The target is the TIGR03067 domain-containing protein.

Target sequence: MDLNQRDRALLQGTWEQTYLEADGIANPPDDEHSPPGALCSYSDDHFCVRAADGTILLEGHFTLDATTTPKSITWVDSMGAEAGQPLLAIYELTENEFVFVAADPGDPRPKTFRTGPGQTLRRSVRKA

Starting binder sequence: ESLRRGLFRSPEVYQALKEIFRILRRMRKALKAAGKTPETAELLKEVEELMEVFKELILEMERQ

The two are predicted to dock like this:
Amino acid sequence: MDLNQRDRALLQGTWEQTYLEADGIANPPDDEHSPPGALCSYSDDHFCVRAADGTILLEGHFTLDATTTPKSITWVDSMGAEAGQPLLAIYELTENEFVFVAADPGDPRPKTFRTGPGQTLRRSVRKA
Amino acid sequence: ESLRRGLFRSPEVYQALKEIFRILRRMRKALKAAGKTPETAELLKEVEELMEVFKELILEMERQ
């Protein structure tokens, strides 16, 4: 199994965000995509963030490259103001923890797990 | 000690500052998406300047 297939398989399931950092500010108020009780589910190359009542808050697709250092993931939202635009990111992934740092559309891929201007870090733990 | 220390120990003030910063982040995103005109560029610069002010206030409160 190649590294990309391994990490894609490992990401499958349902995750809950536990930490947000944006523009260098730790744990700002919940953004529109991570209110309390929201869960992100991954299926193949698709992600879907749902509120506790089941409402879809955000969805889209991703591609990853586990052969880079740091490992790379690119998000493409299917809805919202940034729909269709690649959001360049880096990630770390284990069985139960997922962390990524993404840049705003048009900005270069982040290089470290600290956020500068226009960058957002999210940490999640596996729920299922 | 000062009035500043009393104000910055208020959970309500801290939460308000972070909420303002979140709103400014959304404004920055919207201005970037609106396309580049002289008007949006000027507004973007002003939003970014405000973000620096509130970031400094928030970080100051987090130093305990």

Every structure and every verdict on binding here is computed, not measured by experiment.

The starting binder is the first parent, and making R22->S, K29->L and A33->R in its first helix leaves predicted binding about level. S22 only grazes target P29, which R22 lay against. Position 29 trades a salt bridge to target E82 for packing against target D104, and R33 reaches target A81. Binder R25 loses its hydrogen bond to target T120, and R26 its bridge to target E32. These effects may cancel, and the parent stays.

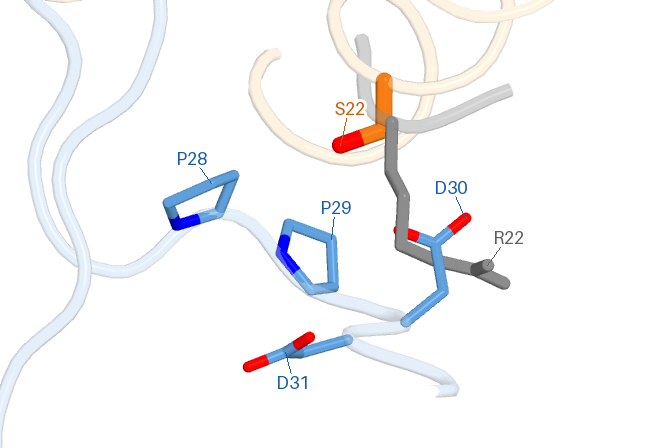
R22->S beside target P28, P29, D30 and D31, with the old side chain gray, the new one orange and target residues blue. In every panel, a dashed line is a polar contact in that particular model; the text follows the consensus of the predictions, so the two can differ.

K18->A with R28->F gives a predicted loss. In the parent's first helix, K18 hydrogen-bonds to the backbone of target A26 and N27, while R28 pairs with target D23. Neither new side chain can make such bonds, a plausible cause, though the variant cannot be placed reliably on the target.

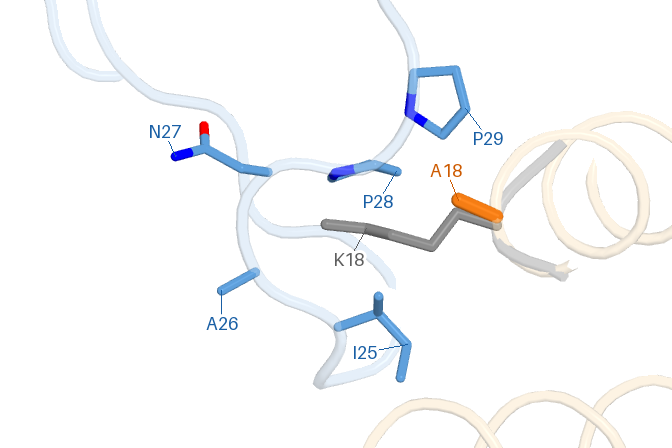
K18->A, overlaid on the parent's pose, near target I25 through P29.

A large predicted loss follows E19->D, R26->Q and K55->N. The parent's E19 rests on target P29, and R26 pairs with target E32. From the second helix, K55 lies against target I25 and hydrogen-bonds to the backbone of target D23. Shorter side chains may fail to reach these partners, but there is no dependable pose to check.

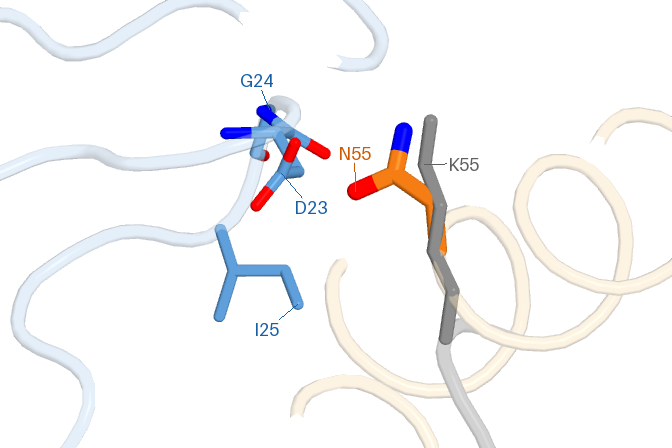
K55->N near target D23, G24 and I25.

Combining Q15->R, R22->S and A33->R brings a predicted gain. The small S22 fits against target P29 and hydrogen-bonds to its backbone, while R33 meets target A81. Binder K18, R26 and K32 lose bonds to target N27, E32 and D104, respectively. Q15 only brushed target P29 and R15 has no lasting partner. The other two replacements also appeared in the level first variant, so none earns individual credit. This variant becomes the parent.

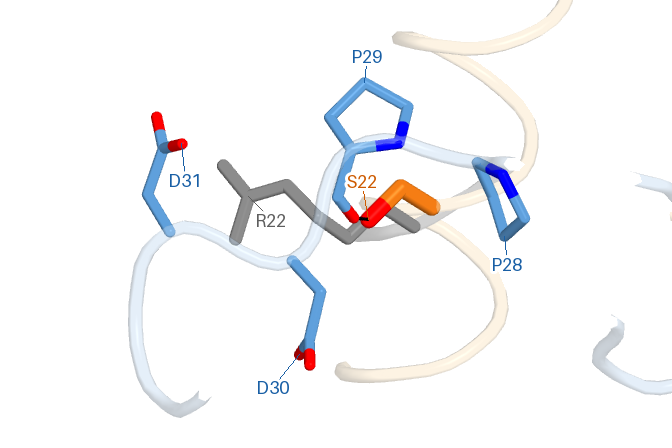
R22->S alongside target P28, P29, D30 and D31.

S22->G, T37->D and R63->A produce a predicted loss. Glycine gives up the serine's hydrogen bond and packing at target P29, and may also loosen the helix. Binder positions 37, in a loop, and 63, in the second helix, have no stable target partner before or after, making position 22 the likeliest cause.

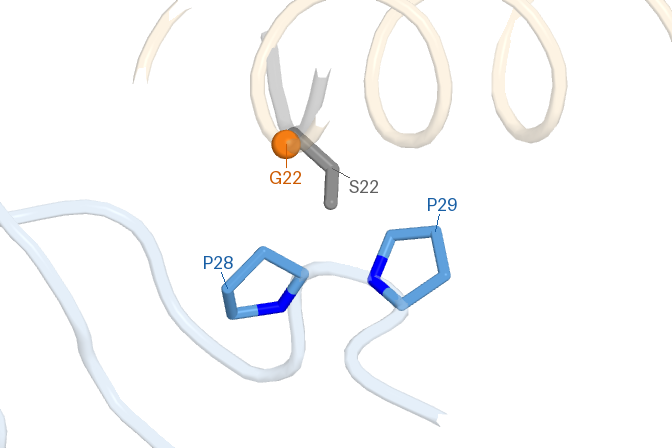
S22->G near target P28 and P29.

With K18->L, R25->H and R28->K, the result is a predicted loss. The binder adopts a different pose, in which L18 lacks the bond to target A26 and K28 lacks the bridge to target D23. The parent's R25 touches target A22, bridges to target D23 and hydrogen-bonds to target T120. The shorter histidine engages only D23, suggesting that arginine's reach matters.

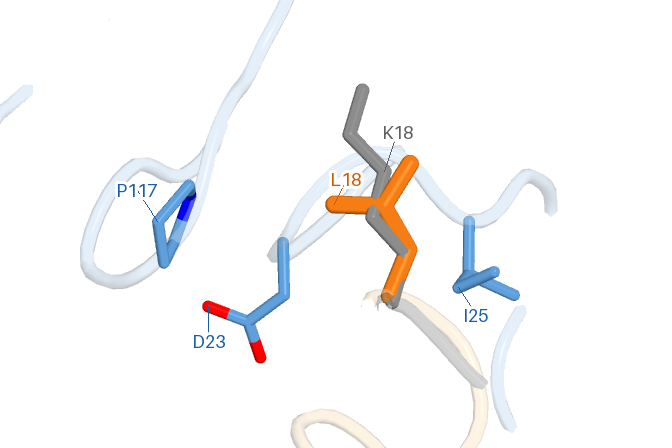
K18->L, with the parent overlaid on the new pose, near target D23, I25 and P117.

The pair R28->Y and K55->F causes a large predicted loss. Both original residues engage target D23, one at its carboxylate and the other at its backbone. Bulky, uncharged rings probably suit those roles poorly, although no trustworthy pose emerges.

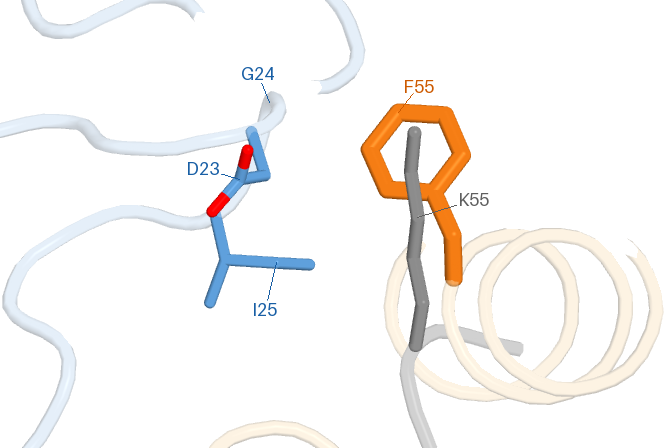
K55->F beside target D23, G24 and I25.

R26->G, R28->K and R33->K together yield a large predicted loss. The contacts explain little: K28 retains the bridge to target D23, K33 stays against target A81 and adds a backbone hydrogen bond, and R26 was only skimming target E32. Glycine may destabilize the helix, but it is not tested alone.

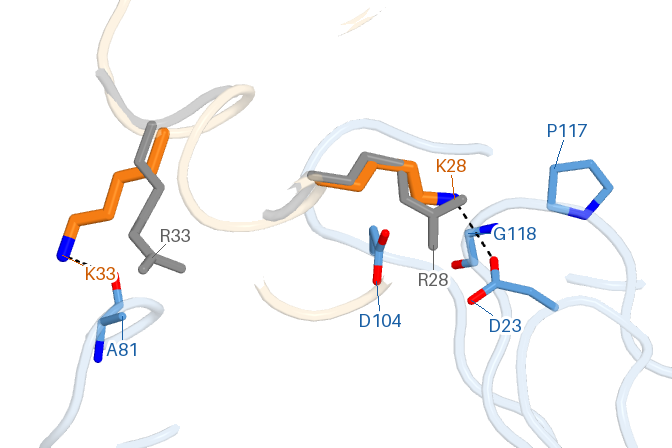
R28->K and R33->K among target D23, A81, D104, P117 and G118.

For F21->I with K55->I, there is a predicted loss. The parent's F21 ring lies across target D23 and I25, whereas I21 holds neither. I55 still touches target I25 but cannot hydrogen-bond to the backbone of target D23. New bridges from binder K32 to target D104 and D107 apparently do not compensate.

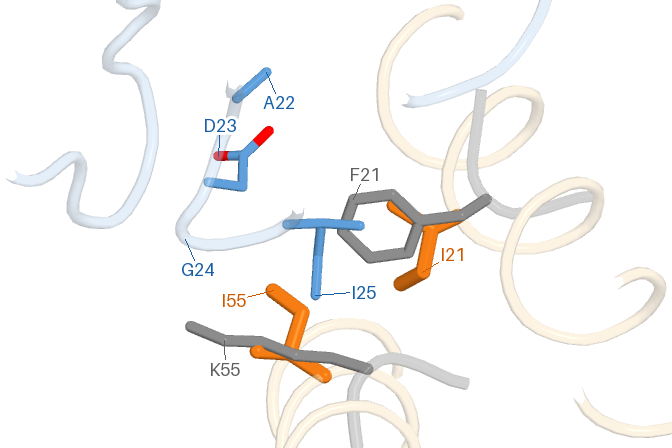
K55->I and F21->I near target A22 through I25.

E19->Q and K29->L deliver a predicted gain. Q19 keeps the contact with target P29 while shedding a negative charge, which may help near an acidic surface. K29, by now bridged to target D104, gives way to a leucine that packs against it, and binder R28 gains a bridge to that same aspartate. K29->L was also in the level first variant, so any benefit from it may depend on context. Both replacements pass into the new parent.

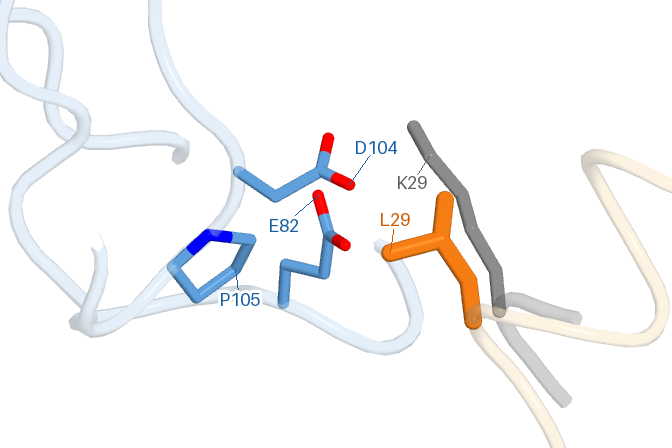
K29->L near target E82, D104 and P105.

Making S22->H, R25->T and K32->R leads to a large predicted loss. H22 loses the hydrogen bond to target P29, and T25 retains only a faint touch on target D23 from the arginine's network. R32 bridges to target D107, but binder R28 lets go of target D104. As with histidine earlier, position 25 seems poorly served by a shorter side chain.

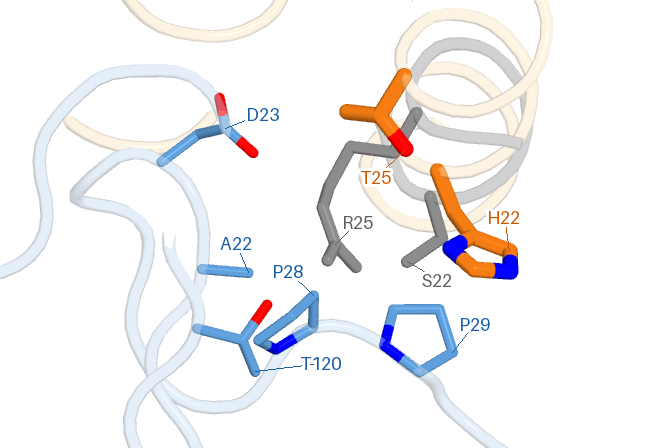
R25->T and S22->H with target A22, D23, P28, P29 and T120.

The variant carrying K18->I, F21->V and R28->H shows a large predicted loss. It removes the binder's amine that bonds to target A26, the ring covering target D23 and I25, and the arginine bridging target D23 and D104. Losing all three probably undermines the interface, though the variant's placement is too uncertain to inspect.

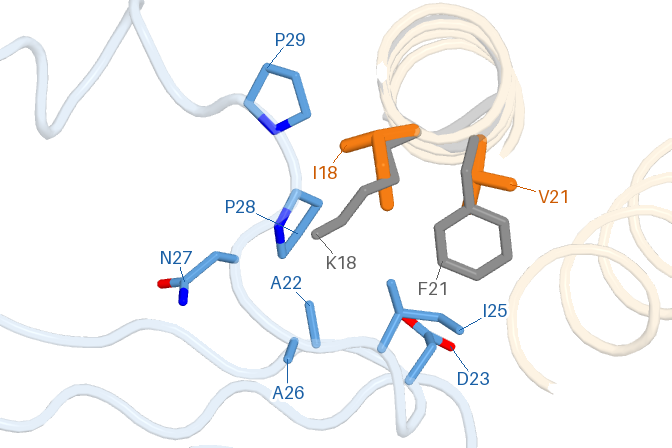
K18->I and F21->V, overlaid on the parent's pose, near target A22, D23 and I25 through P29.

E1->S, I23->D and E42->K result in a predicted gain. These binder positions lie at the N-terminus, in the first helix and in the second, and none holds a target contact before or after. Binder K32 regains its bridge to target D104, so the effect may be indirect, but the contacts do not show how. The variant takes over as parent.

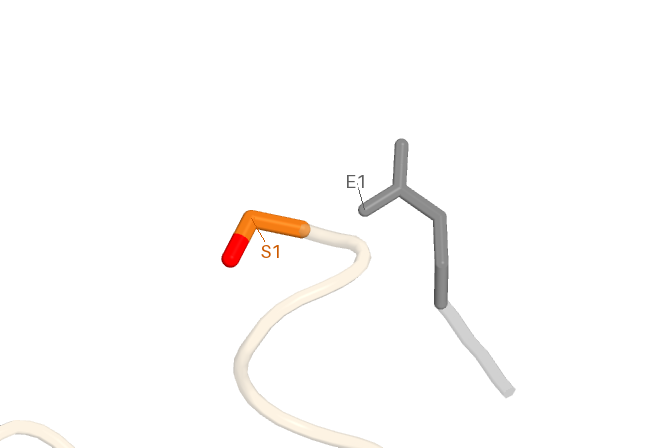
E1->S, with the parent overlaid on the new pose and no target residue close enough to draw.

From K18->M, R33->K and K55->R comes a large predicted loss. K33 and R55 preserve their predecessors' contacts, while M18 exchanges the hydrogen bond to target A26 for packing against target I25 and P29. Binder L29 also leaves target D104. The missing amine is a reasonable suspect, since variants with alanine, leucine or isoleucine at position 18 also lose ground, though always alongside other replacements.

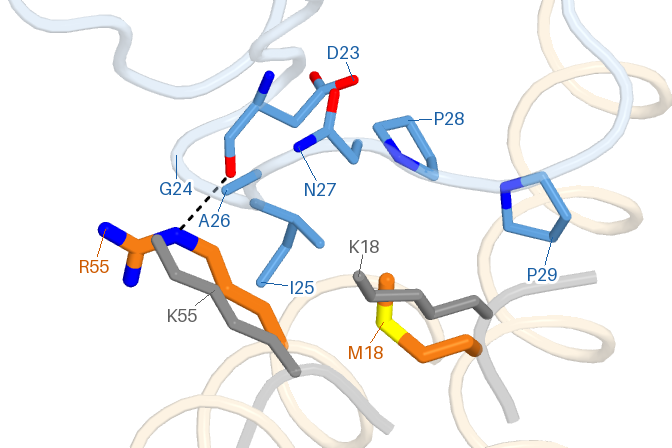
K18->M and K55->R along target D23 through P29.

G6->N, T37->D and L50->A leave predicted binding essentially unchanged. These binder sites, two in loops and one in the second helix, engage the target in neither form. A bridge appears between binder R33 and target E82 without evident benefit, and the parent is kept.

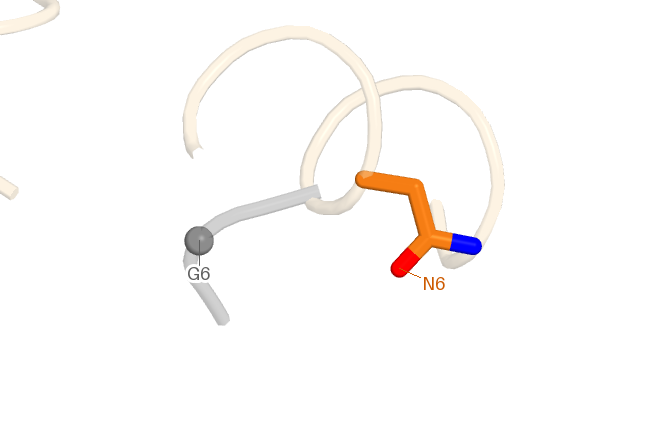
G6->N, with the parent overlaid on the new pose and no target residue within drawing range.

K45->A, V53->I and L57->M are about neutral for predicted binding. All sit in the binder's second helix with no persistent target contact, old or new, which fits the result. They are not carried forward.

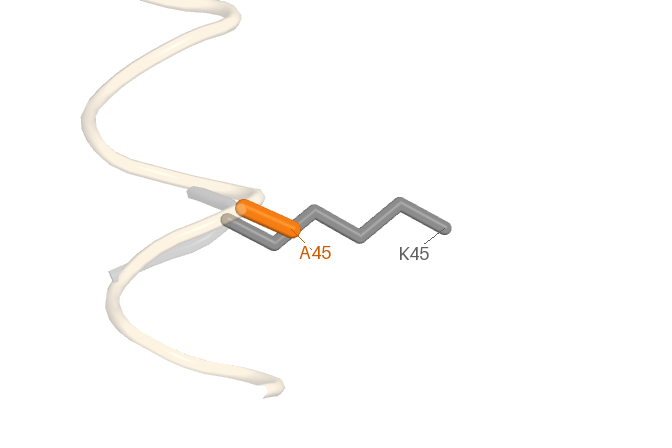
K45->A, with no target residue near enough to show.

The best design is the variant that introduced E1->S, I23->D and E42->K, and it also inherits Q15->R, E19->Q, R22->S, K29->L and A33->R. It shows a large predicted gain over the start, with a confidently modelled interface.

Final binder sequence: SSLRRGLFRSPEVYRALKQIFSDLRRMRLALKRAGKTPETAKLLKEVEELMEVFKELILEMERQ

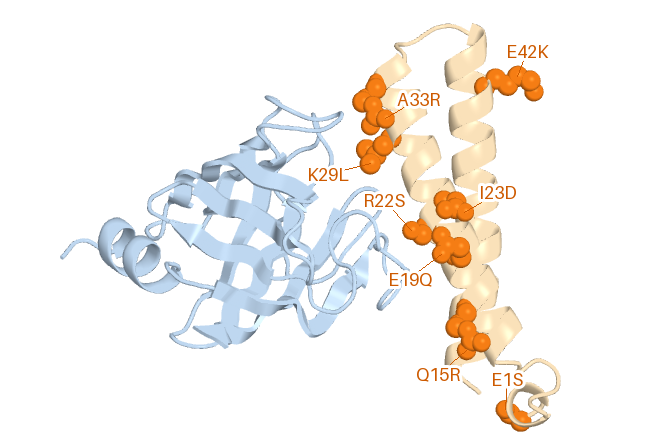
The whole final complex, with the target pale blue, the binder pale orange and side chains that differ from the start as orange spheres.

The predictions favor a binder that meets this target's acidic loops with long, positively charged side chains. Binder R25 spans target A22, D23 and T120, R28 bridges target D23 and D104, and K32 also pairs with target D104. Exposed target backbone appears to want hydrogen-bond donors: binder K18 for target A26, the small S22 for target P29, and K55 for target D23. Target I25 takes nonpolar packing from the binder's aromatic F21, aliphatic I58 and L59, and the stem of K55. Binder Q19, L29 and R33 add packing against target P29, D104 and A81, respectively.

Because replacements always come in groups, these preferences are inferences. With that caution, the predictions argue against nonpolar residues at binder positions 18 and 55, smaller branched residues at 21, replacing the arginines at 25 and 28, and glycine within the first helix.